The target is exodeoxyribonuclease 7 small subunit.

Target sequence: MAKKDSGTATAAGADAPGYEQARDELIDVVRRLETGGTTLEESLALWERGEELAKVCRRWLDGARARLDASLADPAQTSGPDDRG

Starting binder sequence: NEEDDLEEIIEIELKLREVLARKLVEFASKVKSPEAVEKFLKRIEKKAEPVKEIIIPYIKEIIERKKQ

All structures and binding changes described here are computed predictions, and none has been measured.

The first mutant is Glu13His+Lys23Phe, both in the binder's first helix. Glu13 rests against the target's Ala54 and forms a salt bridge with Arg58, while Lys23 hydrogen-bonds to the target's loop residue Thr38. The mutant ranks level with the starting design, which remains the incumbent. His13 keeps Ala54 and trades the salt bridge for packing and a hydrogen bond with Glu51, and Phe23 shifts to the target's Leu40 and Ser43. The new contacts may simply offset those given up.

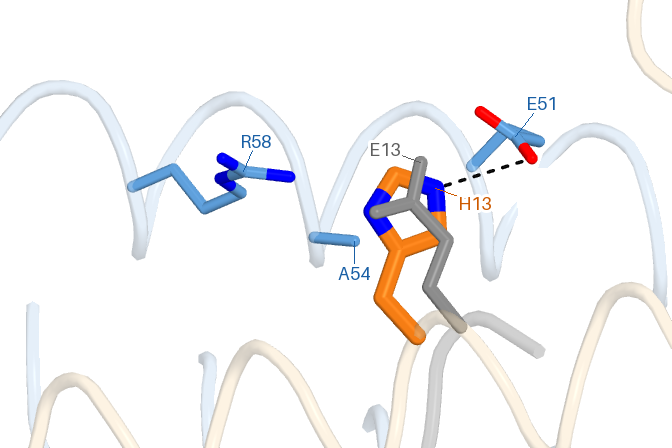
Glu13His beside the target's Glu51, Ala54 and Arg58, with the old side chain gray, the new one orange and target residues blue. Dashes in these pictures mark polar contacts in a single prediction; the text follows the consensus of the predictions, so the two can differ.

Next comes Ile10Glu+Leu20Phe, in the same helix. Ile10 only grazes the target's Arg58, and Leu20 lies against its Trp47. The predicted effect is strongly positive, and this mutant becomes the incumbent. Glu10 still only grazes Arg58, but Phe20 now spans Trp47 and Leu44. Elsewhere, the binder's Arg17 packs on Trp47, its Lys47 makes a backbone hydrogen bond to the same tryptophan, and its Glu2 reaches Arg65. An aromatic ring covering more hydrophobic surface is a plausible explanation, although the two replacements are not tested separately.

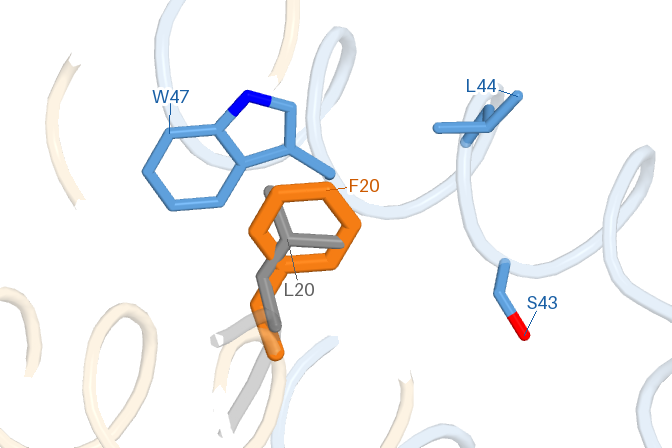
Leu20Phe with the target's Ser43, Leu44 and Trp47.

Leu16Thr alters a first-helix residue that sits among the target's Val30, Trp47 and Gly50. It underperforms the incumbent in silico and is dropped. Thr16 retains Val30 and Trp47 but no longer reaches Gly50, and the binder's Glu2 leaves Arg65. Glycine has no side chain, so it leaves room that a partner can fill. The shorter threonine probably fills it less well, while bringing a hydroxyl into nonpolar surroundings.

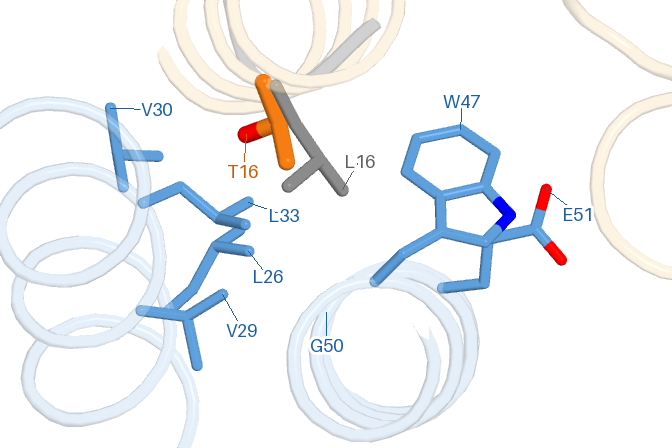
Leu16Thr among target residues including Val30, Trp47 and Gly50.

In the binder's second helix, Phe40Ile replaces a ring that leans on the target's Leu40. This mutant ranks lower, so Phe40 stays. Ile40 touches the same leucine. Elsewhere the binder's Phe20 gains Ser43 and its Val51 gains Trp47, while its Glu2 loses Arg65. These contacts do not explain the decline, though a smaller, beta-branched side chain might cover the leucine or support the binder's helices less well.

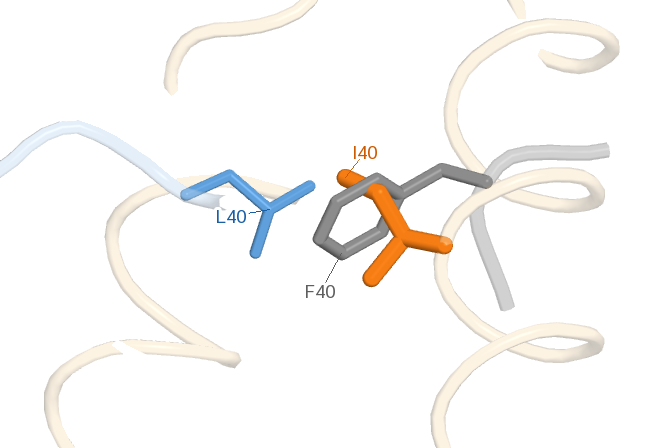
Phe40Ile against the target's Leu40.

Phe20Ala+Phe27Val changes two rings on the first helix. Phe20 covers the target's Leu44 and Trp47, and Phe27 covers Thr39 and Leu40. The predicted effect is negative, and both rings are retained. Ala20 holds only Trp47, and Val27 only Leu40. The binder's Lys47 and Pro50 also lose contacts at Leu44 and Trp47. New interactions, including a salt bridge from the binder's Arg17 to Glu51, apparently cannot make up for the lost hydrophobic packing. How much each replacement costs is unknown.

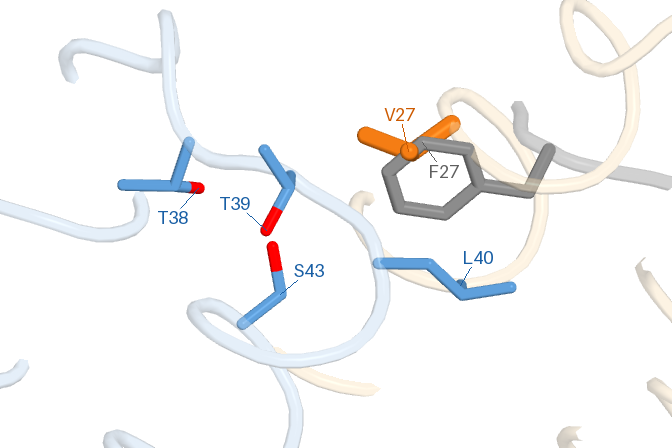
Phe27Val near the target's Thr38, Thr39, Leu40 and Ser43.

Ile12Leu swaps one isomer for another where the first helix meets the target's Leu26 and Ile27. The ranking is essentially unchanged, and the incumbent stands. Leu12 touches the same residues, although the binder's Glu2 again slips off Arg65. This spot seems indifferent to where the side chain branches.

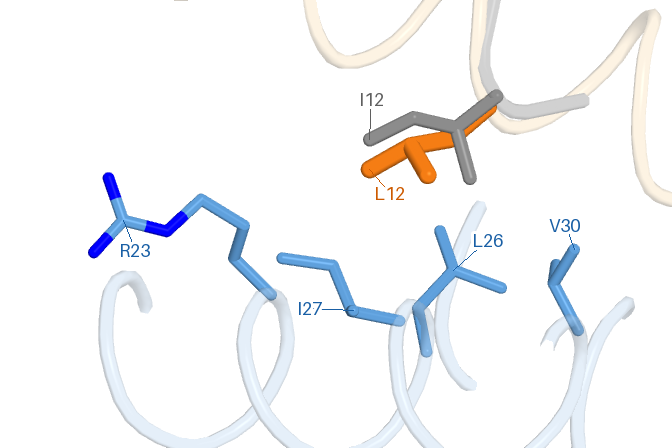
Ile12Leu with the target's Arg23, Leu26, Ile27 and Val30.

Near the binder's N-terminus, Glu2Asp shortens an acidic side chain that packs against the target's Arg65. The predicted effect is neutral, so Glu2 is kept. Asp2 merely brushes Leu61 and Arg65, while the binder's Glu10 forms a salt bridge with Arg58. The two changes could cancel, but the Arg65 contact has already come and gone with distant replacements and probably carries little weight.

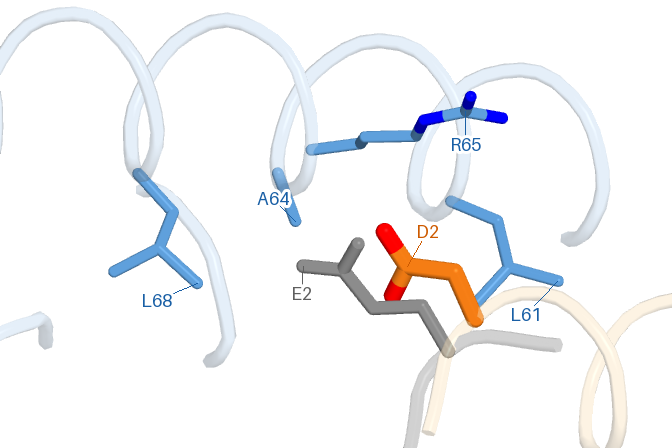
Glu2Asp near the target's Leu61, Ala64, Arg65 and Leu68.

The next mutant is Lys23Tyr. In the incumbent, the binder's Lys23 makes only glancing contact with the target's Leu33, Ser43 and the loop from Gly36 to Thr38. The mutant performs on a par with the incumbent in silico and is not adopted. Tyr23 packs on Leu40 and Ser43, as phenylalanine did, and hydrogen-bonds to the backbone of Leu40. Meanwhile the binder's Lys47 loses Leu44 and its Glu2 loses Arg65. A ring evidently fits here, but its gains may be balanced by losses elsewhere.

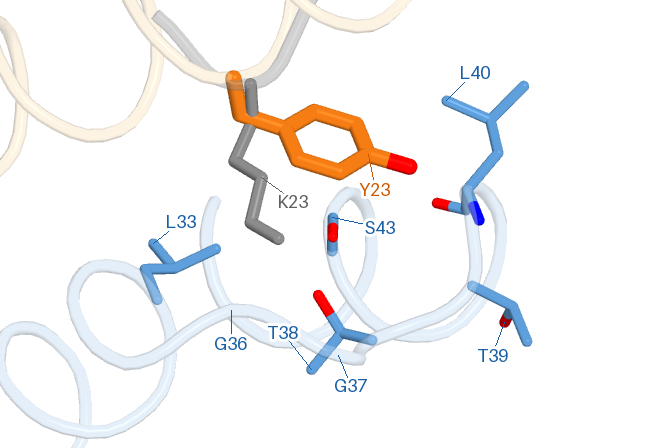
Lys23Tyr with target residues including Leu33, Thr38, Leu40 and Ser43.

Lys23Arg replaces the same loosely engaged binder lysine beside the target's loop. It outperforms the incumbent in silico and takes its place, carrying Glu10 and Phe20 forward. The new arginine packs on the target's Leu33 and hydrogen-bonds to the backbone of Thr38. Its hydrocarbon stem can lie along the leucine while its guanidinium tip reaches the loop, a combination that likely accounts for the gain. The binder's Glu2 loses Arg65 here too, further evidence that this contact is dispensable.

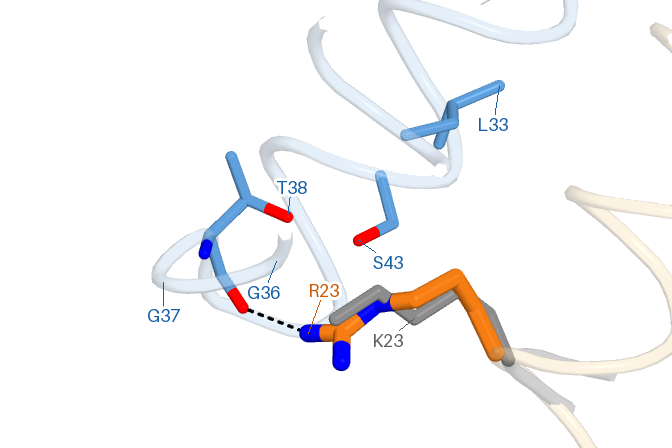
Lys23Arg beside the target's Leu33, Gly36, Gly37, Thr38 and Ser43.

Lys47Val+Val51Leu involves the binder's second helix and the loop after it. Lys47 packs on the target's Leu44 and Glu48, forms a salt bridge with Glu48 and makes a backbone hydrogen bond to Trp47, which Val51 only skims. The mutant ranks far lower and is discarded. Val47 preserves the packing and the backbone bond, and both new residues press on Trp47, as the binder's Phe20 now does on Leu33. The salt bridge, however, is gone. Leaving Glu48 without its charged partner may be costly, but valine's poor helix propensity or crowding by Leu51 could also contribute.

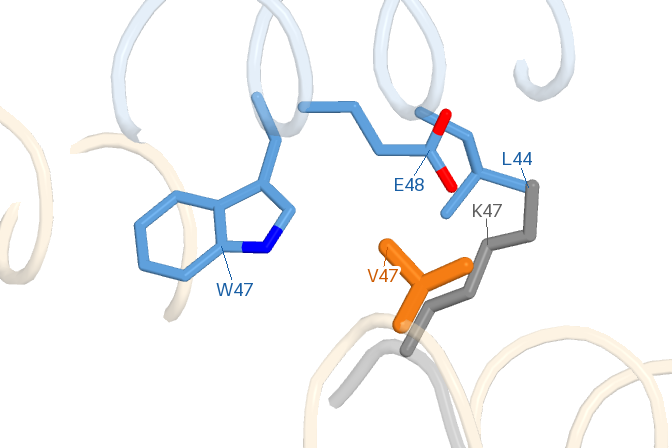
Lys47Val with the target's Leu44, Trp47 and Glu48.

Asp5Asn+Ile12Asn puts two amides on the first helix. Asp5 lies against the target's Tyr19 and Leu61, and Ile12 against Leu26 and Ile27. There is no appreciable predicted effect, and the incumbent is retained. Asn5 keeps its neighbours and adds Ala14, Asn12 keeps only Leu26, and the binder's Glu8 packs on the target's Arg23. Either position 12 depends little on hydrophobicity, or the added contacts mask a loss there.

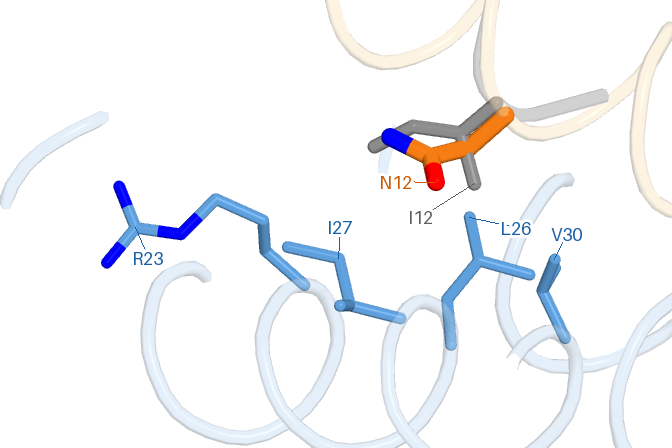
Ile12Asn with the target's Arg23, Leu26, Ile27 and Val30.

Val19Ala trims a first-helix side chain that touches the target's Leu33 and Glu34. It ranks about even with the incumbent, so Val19 remains. Ala19 still reaches both residues, although the binder's Lys15 comes away from Val30. The helix seems to run close enough to the target here for a methyl group to suffice.

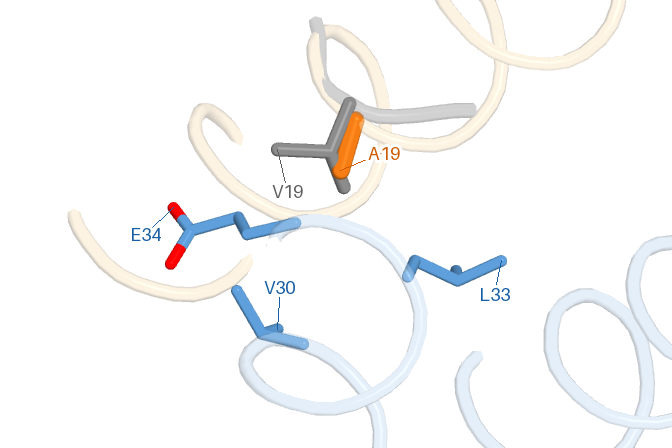
Val19Ala facing the target's Val30, Leu33 and Glu34.

In Asp5Pro+Leu16Phe, the binder residues replaced are the aspartate on the target's Tyr19 and Leu61 and the leucine among its Val30, Trp47 and Gly50. This pair underperforms in silico and is set aside. Pro5 loses Tyr19, whereas Phe16 keeps the leucine's contacts and adds Leu26, Val29, Leu33 and Glu51. Proline might disturb the start of the helix, or the ring might be too bulky. This mutant alone cannot distinguish the two.

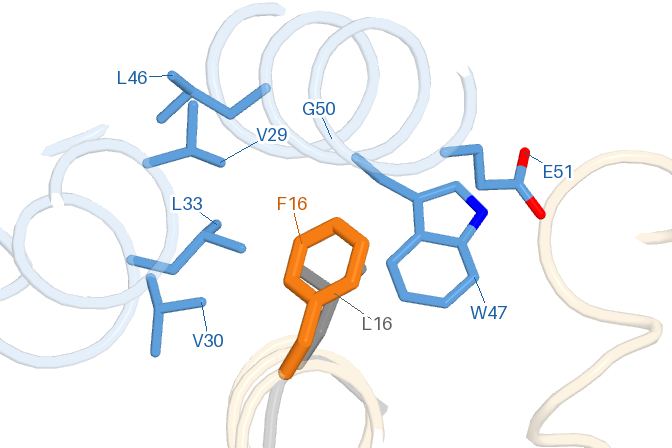
Leu16Phe, from the double mutant, among target residues including Val30, Leu33, Trp47 and Gly50.

Leu16Phe is then tried by itself, again replacing the leucine that meets the target's Val30, Trp47 and Gly50. The predicted effect is negative, and Leu16 stays. The ring makes the same expanded contacts as before, so it can lower the ranking without any help from proline. Touching more residues need not mean fitting better: phenylalanine may crowd the groove between the target's helices. Together with the threonine result, this suggests a site suited to leucine's size and shape.

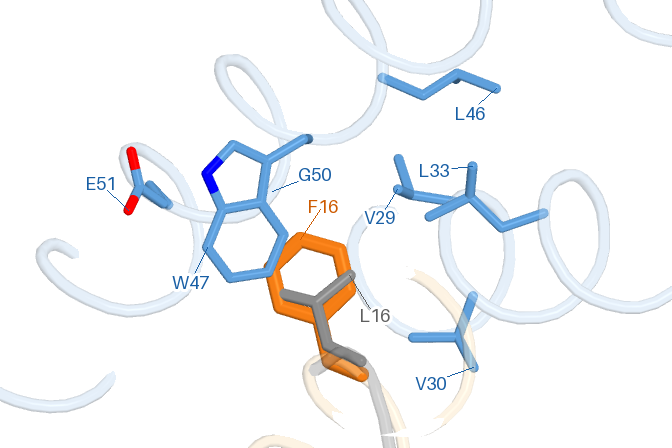
Leu16Phe alone, with target residues including Val29, Val30, Trp47 and Glu51.

Lys15Arg changes a first-helix residue that packs on the target's Val30 and forms a salt bridge with Glu34. The mutant ties with the incumbent in silico and is not carried forward. Arg15 keeps Val30 but makes no salt bridge. That ion pair may be worth little, as is common when water competes for both charges.

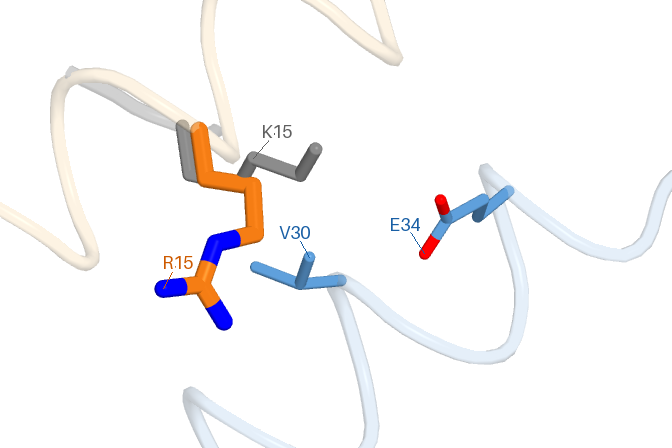
Lys15Arg beside the target's Val30 and Glu34.

Arg23Met replaces the binder arginine that lies on the target's Leu33 and hydrogen-bonds to the backbone of Thr38. It ranks lower, and the arginine is kept. Met23 preserves the packing on Leu33, but its side chain cannot donate the hydrogen bond. This supports the inference that arginine's polar tip matters. Since tyrosine's bond to Leu40 brought no gain, the placement of the bond probably matters too.

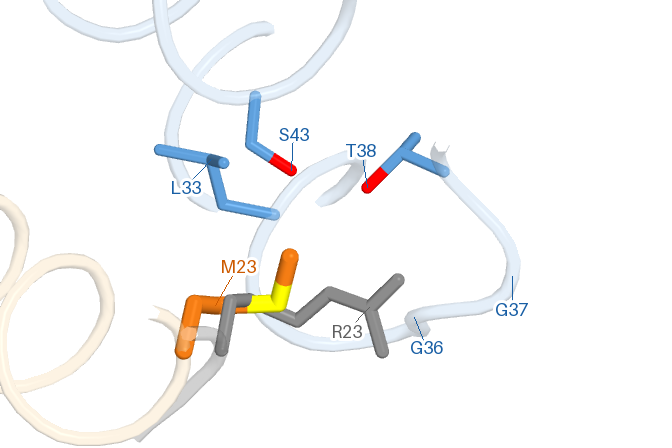
Arg23Met with the target's Leu33, Gly36, Gly37, Thr38 and Ser43.

The best design overall is the last incumbent, Ile10Glu+Leu20Phe+Lys23Arg. It ranks far higher than the starting design, and its interface is predicted with confidence.

Final binder sequence: NEEDDLEEIEEIELKLREVFARRLVEFASKVKSPEAVEKFLKRIEKKAEPVKEIIIPYIKEIIERKKQ

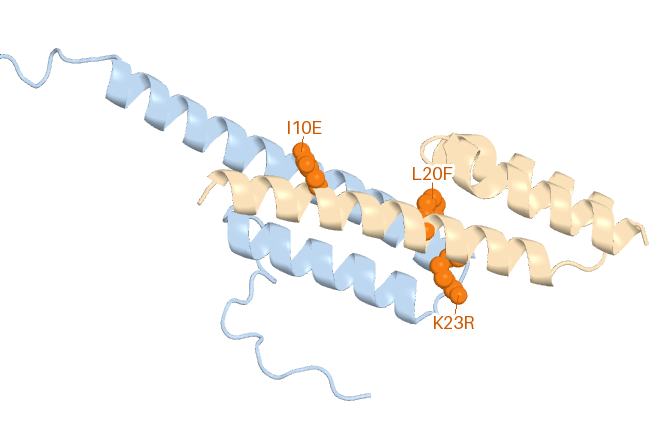
The final complex, with the target pale blue, the binder pale orange and side chains that differ from the start as orange spheres.

Against this target, the predictions favor well-fitted hydrophobic packing around its Val30, Leu40, Leu44 and Trp47. On the binder, that means leucine at position 16 and phenylalanine at 40, with rings at 20 and 27 also favored, though those are tested only in double mutants. Position 23 does best with arginine, which combines packing on the target's Leu33 with a backbone hydrogen bond at Thr38. The binder's Lys47, paired with the target's Glu48, is worth keeping along with Val51. Glu10 belongs to the best design, but its own contribution is unresolved.

Binder positions 2, 12, 15 and 19 tolerate the replacements tried, while Ile9, which meets the target's Tyr19, Arg23 and Cys57, is untested. The predictions argue against making position 16 either small and polar or bulky and aromatic, against shrinking the interface rings, and against trading charged side chains at 23 or 47 for aliphatic ones. They favor side chains that match their sites over those that merely touch more of the target.